Q: The target is a VapC toxin family PIN domain ribonuclease from Synechococcus sp. HK01-R.

Target sequence: MCPAPDGLLGVTPLAIGDLILVEVMQGFRHDRDGATARHLFRSLPLLPMLDGSNAWKAADNYRQLRRRGITVRKTIDGIIATACIEANLPLLFSDRDFQPYVEHLGLVAA

Starting minibinder: DNEIYIIAAGGRGAFFNIVLEIFERLLQNEEFRKLFEENITEEEKEIVRRFLEMAKNGGRYSDDEKTAVAKKVAEILLKYLEKYKERKKKQ

Backbone model:
């Protein structure tokens, strides 16, 4: 769905999701502390992650994992994973909470 | 086109990990890497060395320490991205 972005100023194929941007930026206690991060993230393509179809699918994915005995701690993780699954985009993550999406729901780990 | 990655954030240290991934990916680009290596100062090299040491031994450092060094590395990367962008315009 998204156009093929140029990546980070045309040098690498990286993008940041809008919900990921929120999570990172909310962690800075003062606006001045986040200024460098803001500048860096403006150099990346920004990809929307929540829309109407992804919302329905994210809820479905949550229920599928719950049926397997897996409780998703954070709704936002499910939305992020679902957006990547539906867009067929790899997700680069270190948080192990994404592993059930790789194992069961078709998320591709970068 | 199929190589567009979305960077995931999660919990503490997310900013550090994002900067690390950007750093590694930028240095995979040959033109950027040559520009970077030819122009990086000794002070900047020391910052990068500390950053990479923190990446290997993350548990030895607080989130605040890692964020501070990652901020410095991000500033270095932005500096050389601007230089790279300027050179591409002249071509």
């Amino acid at each position: 769905m998204c156009p093929a972005p140029d990546g980070l100023l045309g040098v690498t194929p990286l993008a940041i999701g809008d919900l990921i941007l929120v999570e990172v930026m909310q962690g800075f206690r003062h606006d001045r502390d986040g200024a460098t991060a803001r500048h860096l993230f403006r150099s990346l393509p920004l990809l929307p992650m929540l829309d109407g179809s992804n919302a329905w699918k994210a809820a479905d994915n949550y229920r599928q994992l719950r049926r397997r005995g897996i409780t998703v701690r954070k709704t936002i993780d499910g939305i992020i994973a679902t957006a990547c699954i539906e867009a067929n985009l790899p997700l680069l993550f270190s948080d192990r909470d994404f592993q059930p999406y790789v194992e069961h729901l078709g998320l591709v780990a970068a | 086109d199929n190589e567009i990655y979305i960077i995931a954030a999660g919990g503490r240290g997310a900013f550090f990990n994002i900067v690390l991934e950007i750093f590694e990916r930028l240095l995979q680009n040959e033109e950027f890497r040559k520009l970077f290596e030819e122009n990086i100062t000794e002070e900047e090299k020391e910052i990068v060395r500390r950053f990479l040491e923190m990446a290997k031994n993350g548990g030895r450092y607080s989130d605040d320490e890692k964020t501070a060094v990652a901020k410095k590395v991000a500033e270095i990367l932005l500096k050389y991205l601007e230089k790279y962008k300027e050179r591409k315009k002249k071509q």

A: All structures and binding outcomes here are computer predictions, with nothing measured.

Q: How does the binder mutant I6V/E21M stack up against the starting design on predicted binding?

A: Ahead of it, so it becomes the incumbent. In the binder's N-terminal loop, V6 keeps isoleucine's backbone hydrogen bonds to target P90 and L92 and still nestles against C84, L89 and L91, though it loses L47. In helix 1, M21 adds target F93 to the L92 contact glutamate made. Methionine plausibly suits that greasy patch better, but the two replacements share the credit.

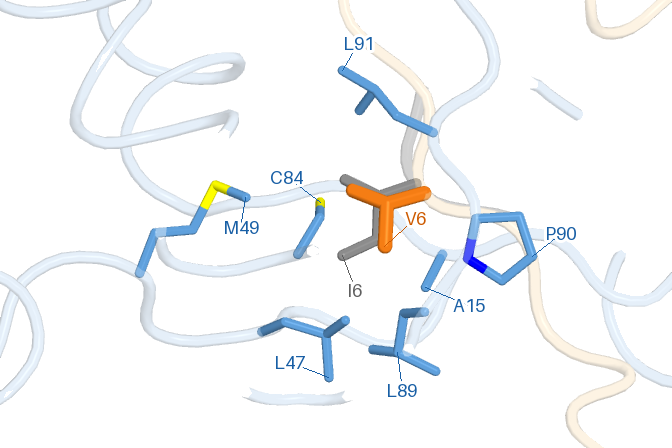
I6V beside target L47, C84, L89 and L91, with the old side chain gray, the new one orange and target residues blue. Only one of the repeated predictions is pictured each time, with dashes for its possible hydrogen bonds; the description keeps to bonds found in a majority of the models.

Q: Tell me what Y5E/I7M/A74K does to predicted affinity.

A: Lowers it, so the incumbent stays. Both loop positions keep their backbone bonds. E5 gives up tyrosine's packing against target P13, while M7 reaches target L44 and K74, in binder helix 4, meets target T36 and L40. Binder F15 loses target F41, which may outweigh those additions.

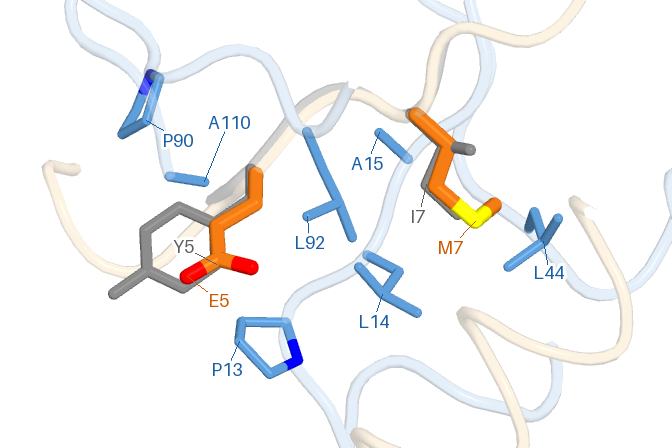
Y5E and I7M near target P13, L14, L44 and P90.

Q: Would F15Y/E75L be expected to bind better or worse than the incumbent?

A: Neither; about the same, and it isn't kept. Y15 lies against the same target residues as phenylalanine, V24, F28, A37 and F41, so the ring seems to do the same job. In helix 4, L75 trades a hydrogen bond to target T36 for simple packing.

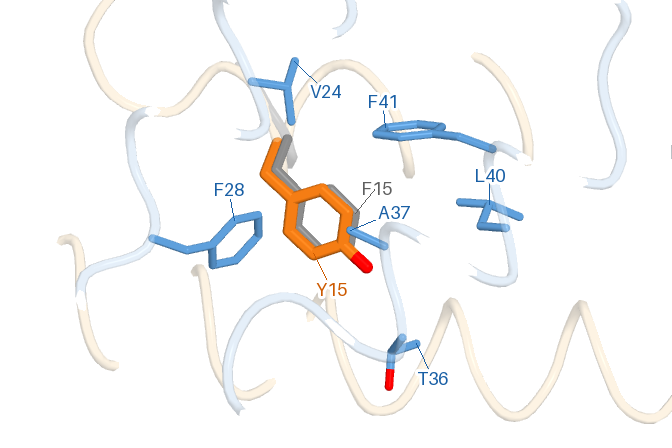
F15Y among target V24, F28, A37 and F41.

Q: Is predicted binding lower or higher after G10R/K71R?

A: Higher, and both replacements carry forward. Glycine at loop position 10 hardly reached the target, whereas R10 forms salt bridges with its E23 and D77 and leans on I76. In helix 4, R71 exchanges lysine's hydrogen bond to the target D33 backbone for a salt bridge with that residue, despite the nearby positive charge of target R32. Pairing with these acids probably explains the gain.

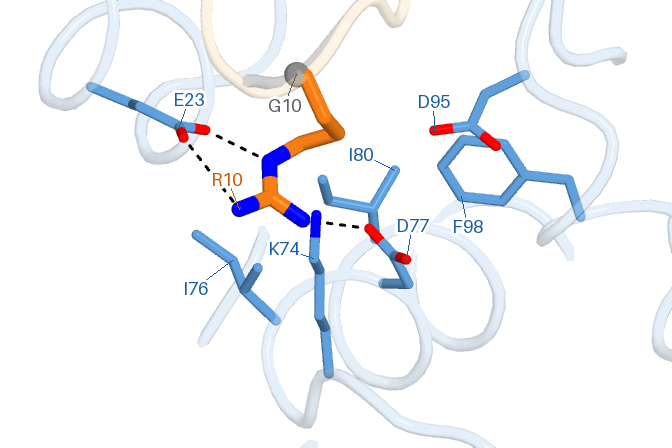
G10R near target E23, I76 and D77.

Q: What does N29L/R71L do to the modelled strength of the complex?

A: Weakens it greatly. L29, just after helix 1, touches target V11 and T12 but cannot make asparagine's hydrogen bond to the V11 backbone. L71 reaches target F28 but forfeits the D33 salt bridge. Greasy contact seems a poor substitute for at least one of these polar links.

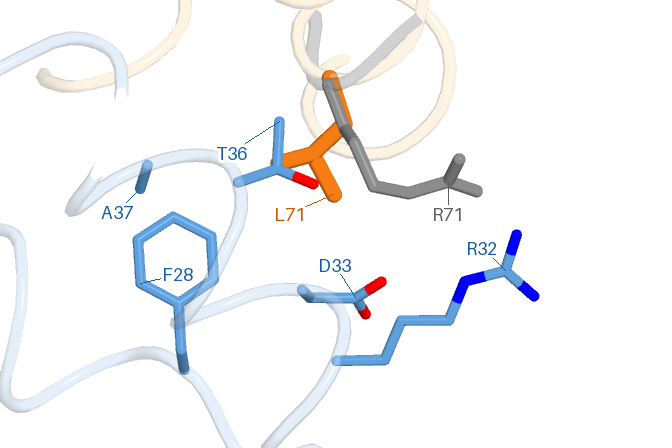
R71L beside target F28, R32, D33 and T36.

Q: Where do the predictions put E3Q/L78I against the incumbent?

A: Roughly level, so neither is adopted. Near the N-terminus, Q3 rests on target P90, which glutamate only grazed. In helix 4, I78 covers target H39 and L40 just as leucine does, a like-for-like hydrophobic exchange.

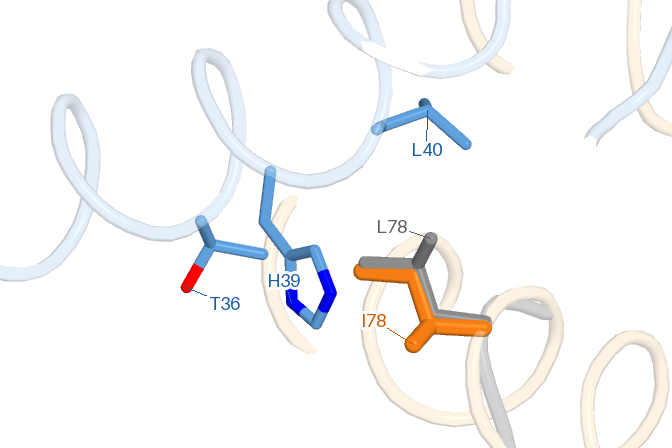
L78I next to target H39 and L40.

Q: Tell me how T67H/A74Y affects computed affinity.

A: It lowers it sharply. Yet both helix 4 replacements add hydrogen bonds: H67 to the target D33 backbone, and Y74, far larger than alanine, to target H39. Meanwhile binder R10 loses target I76 and binder F15 loses target V24. The extra bulk may unsettle contacts that matter more.

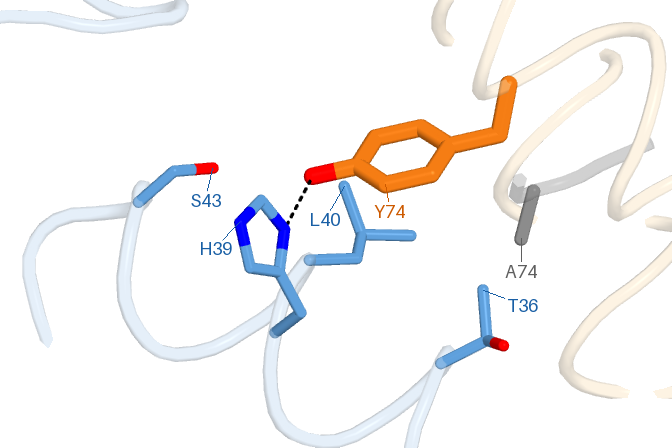
A74Y near target T36, H39 and L40.

Q: Should the E3Q/Y5K/Y84L mutant bind better or worse, by prediction?

A: Better, making it the new incumbent. Q3 now hydrogen-bonds to the target N88 backbone. K5 keeps the backbone bonds to target P13 and A15 but sheds tyrosine's packing on P13 and L14, and L84 takes over tyrosine's contact with target V11. E3Q brought no gain alongside L78I, so the contacts leave the source of this one unclear.

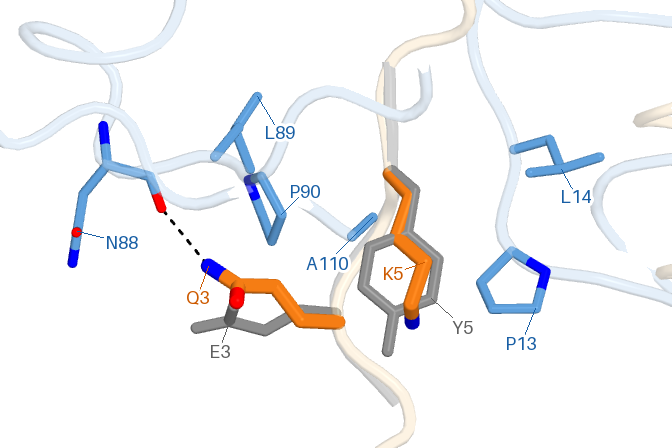
Y5K and E3Q near target P13, N88, P90 and A110.

Q: Is modelled binding lower or higher after I7L/F32P/L78F?

A: Lower. L7 preserves isoleucine's contacts with target L14 and A15, and P32 still touches target V11, although proline could disturb binder helix 2. F78 holds target H39 but loses L40, and binder F15 loses target F41. Poorer coverage of that hydrophobic surface may contribute.

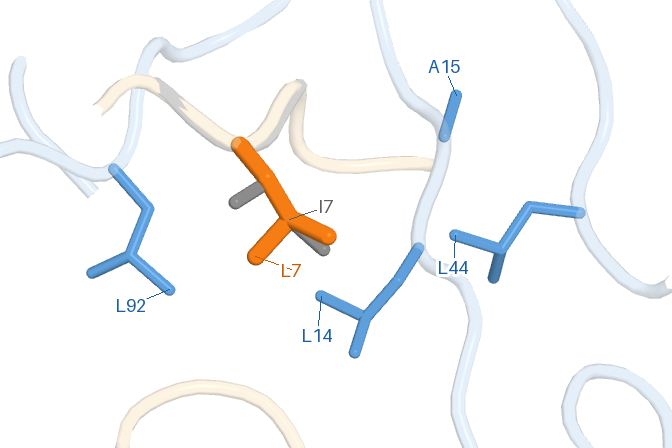
I7L beside target L14 and A15.

Q: What is A8Q/D64L predicted to do to the strength of the complex?

A: Nothing notable, and the incumbent stands. In the loop, Q8 extends beyond alanine's contacts to target I20 and F93 and adds hydrogen bonds to the S94 backbone. In helix 4, L64 abandons aspartate's salt bridge with target R29. The effects may cancel, or both may be small.

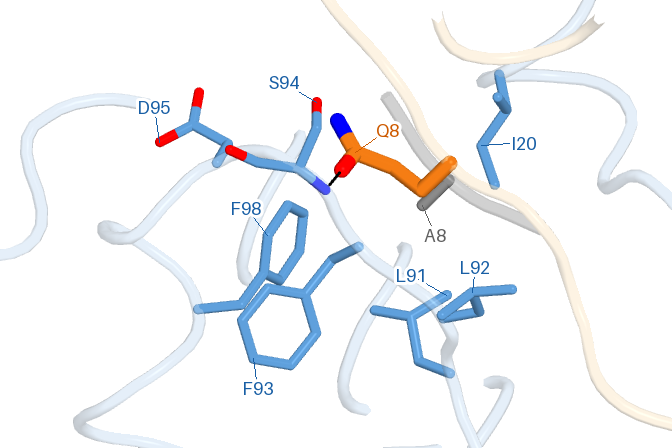
A8Q among target I20, F93, S94 and F98.

Q: How does D64E/A68H compare with the incumbent on expected binding?

A: Roughly level, so it is set aside. E64 swaps the salt bridge with target R29 for a hydrogen bond to target H30. H68 touches H30 too and bonds to target D33, which alanine scarcely reached. This polar region seems to accept several arrangements.

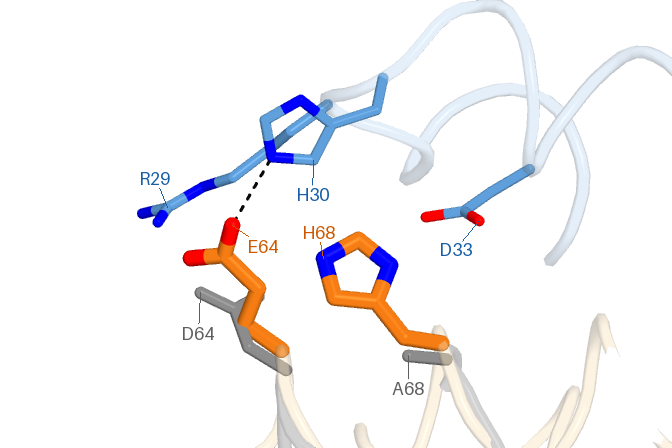
D64E and A68H near target R29, H30 and D33.

Q: Tell me the predicted effect of A8T/F15N on affinity.

A: A large drop. T8 keeps its backbone bond to target L92 and adds contact with I20 and F93. N15 bonds to the target G27 backbone but loses A37 and F41, which the phenylalanine ring covered. A small polar residue on that hydrophobic patch is the likelier culprit, though it isn't tested alone.

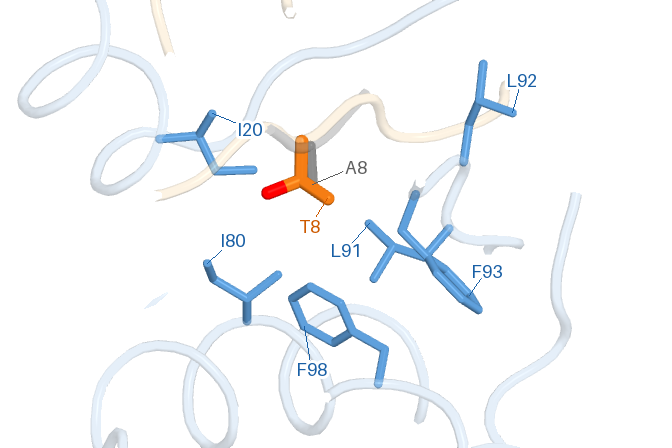
A8T among target I20, L91, F93 and F98.

Q: Would I7V/L26W/D64Y bind better or worse in the model?

A: Worse. V7 retains its contacts and adds target I16. In helix 1, W26 touches only target V11, where leucine also fitted against L8 and T12. Y64 finds no lasting partner. Since earlier mutants lose the position 64 salt bridge without evident harm, the bulky tryptophan looks more suspect.

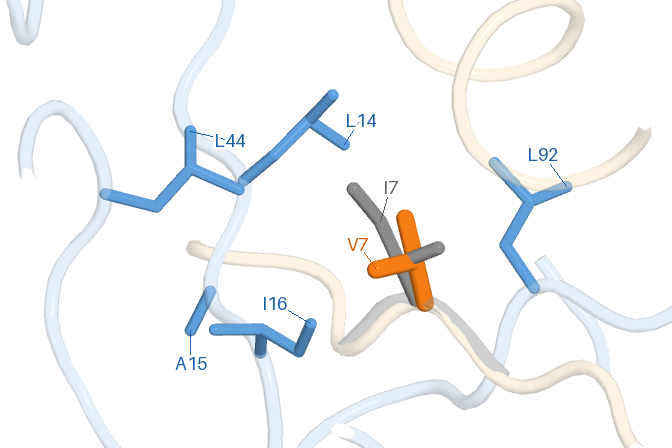
I7V beside target L14, A15 and I16.

Q: Is expected binding lower or higher after G11R/A14I/N29V?

A: Lower. Replacing a loop glycine, R11 pairs with target E23 but sits near the positive target K74, and binder R10 loses its packing on E23. I14 reaches target V24 more fully than alanine. V29 lacks the hydrogen bond to the target V11 backbone. Competing arginines or that missing bond could be responsible.

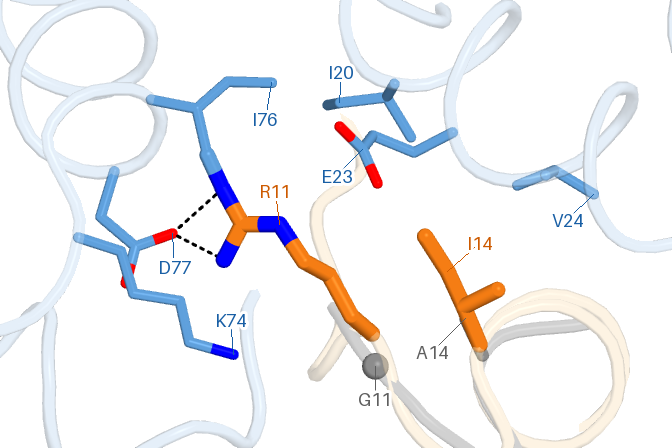
G11R and A14I near target E23, V24 and K74.

Q: What does V6L/F15Y/L26K do to the computed strength of the complex?

A: Weakens it severely. L6 spreads to target A15, I16 and M49 but loses L91 and the backbone bond to L92. K26 gives up all of leucine's hydrophobic contacts. Y15 keeps the ring's usual partners and was tolerated earlier, which points toward the other two replacements.

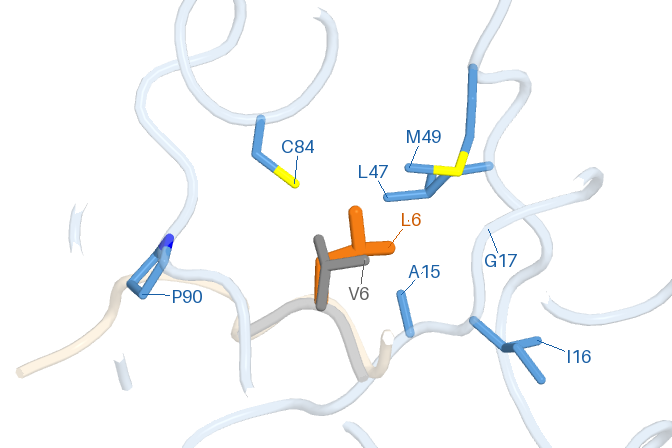
V6L among target A15, I16, L47, M49 and C84.

Q: How does N17H/L78I/L81Y stack up in the predictions?

A: Behind the incumbent. H17, in helix 1, makes no stable contact, but asparagine only brushed target S94. I78 again matches leucine. In helix 4, Y81 keeps target L8 but trades V11 for S43, perhaps a poor exchange of hydrophobic contact for a polar neighbor.

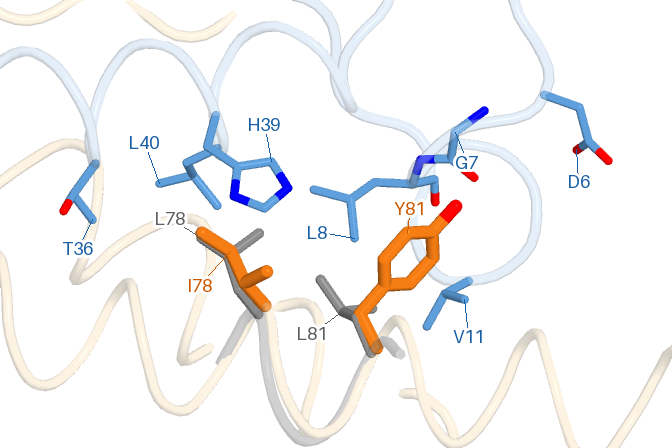
L81Y and L78I near target L8, V11, H39 and L40.

Q: Tell me what A8Y/A74Q/L81T does to modelled affinity.

A: Lowers it substantially. Y8 reaches beyond alanine to target I20, I80 and F93, while binder R10 loses its salt bridge with target E23, suggesting that the ring crowds the site. Q74 bonds to the target T36 backbone, and T81 keeps leucine's partners, target L8 and V11, with a smaller, more polar side chain. No single cause is isolated.

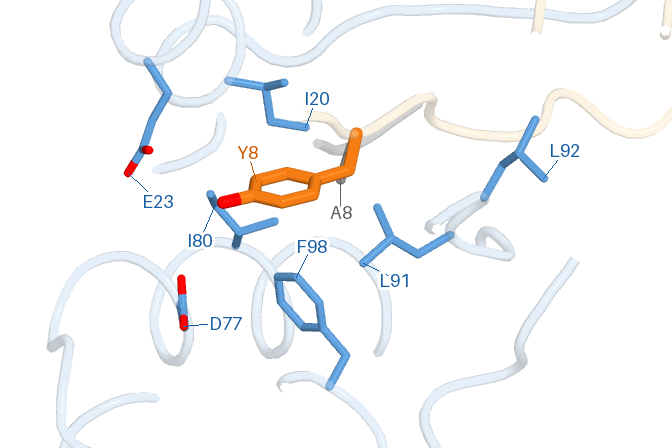
A8Y among target I20, E23, I80 and F98.

Q: Would V6R/R10Y be predicted to bind better or worse?

A: Far worse, and the binder shifts on the target. R6 loses valine's hydrophobic contacts and backbone bonds, as might be expected of a charge at a greasy site. Y10 loses the salt bridges to target E23 and D77 and only skims L92.

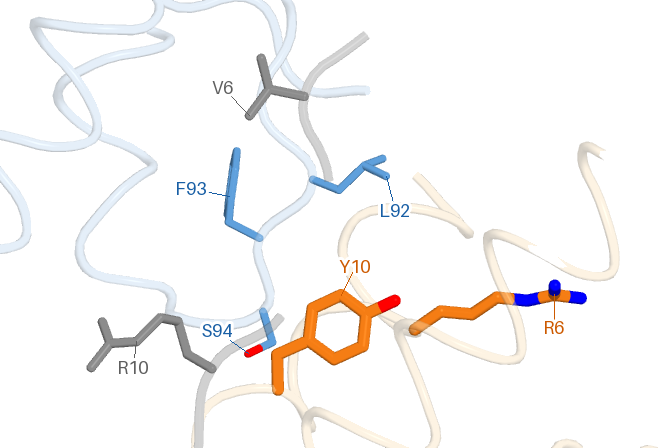
R10Y and V6R near target L92, F93 and S94, with the old binder laid onto the new pose.

Q: Which design comes out best overall?

A: The one carrying E3Q/Y5K/I6V/G10R/E21M/K71R/Y84L, predicted to bind far better than the start, with a confidently modelled interface.

Final sequence: DNQIKVIAARGRGAFFNIVLMIFERLLQNEEFRKLFEENITEEEKEIVRRFLEMAKNGGRYSDDEKTAVARKVAEILLKYLEKLKERKKKQ

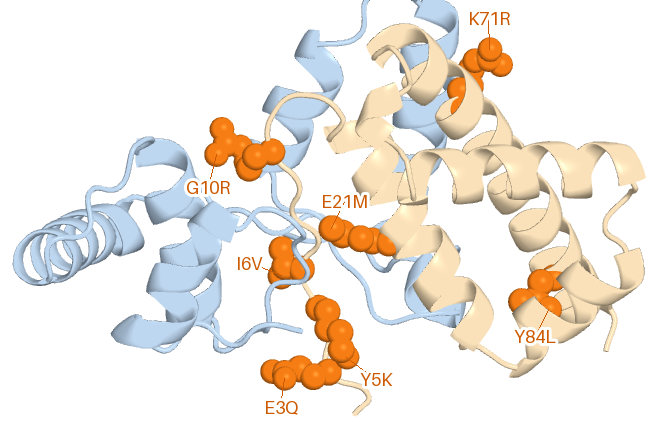
The whole final complex, with the target pale blue, the binder pale orange and side chains that differ from the start as orange spheres.

Q: What does this target want from a binder?

A: The predictions favor a loop whose residues 5 to 8 pair backbone to backbone with target P13, A15, P90 and L92, with a compact hydrophobic residue such as valine at binder position 6. They favor arginine at 10 for target E23 and D77, and at 71 for target D33. On helix 1, they favor an aromatic ring at 15, methionine at 21 and leucine at 26, followed by asparagine at 29 to bond to the target V11 backbone. Binder positions 78 and 81 suit aliphatic side chains, while 64 seems permissive.

Because replacements come in groups, the warnings are inferences: avoid charge at binder positions 6 and 26, a small polar residue at 15, a large ring at 8, enlarging A74, and trading the polar links at 10, 29 and 71 for hydrophobic contact.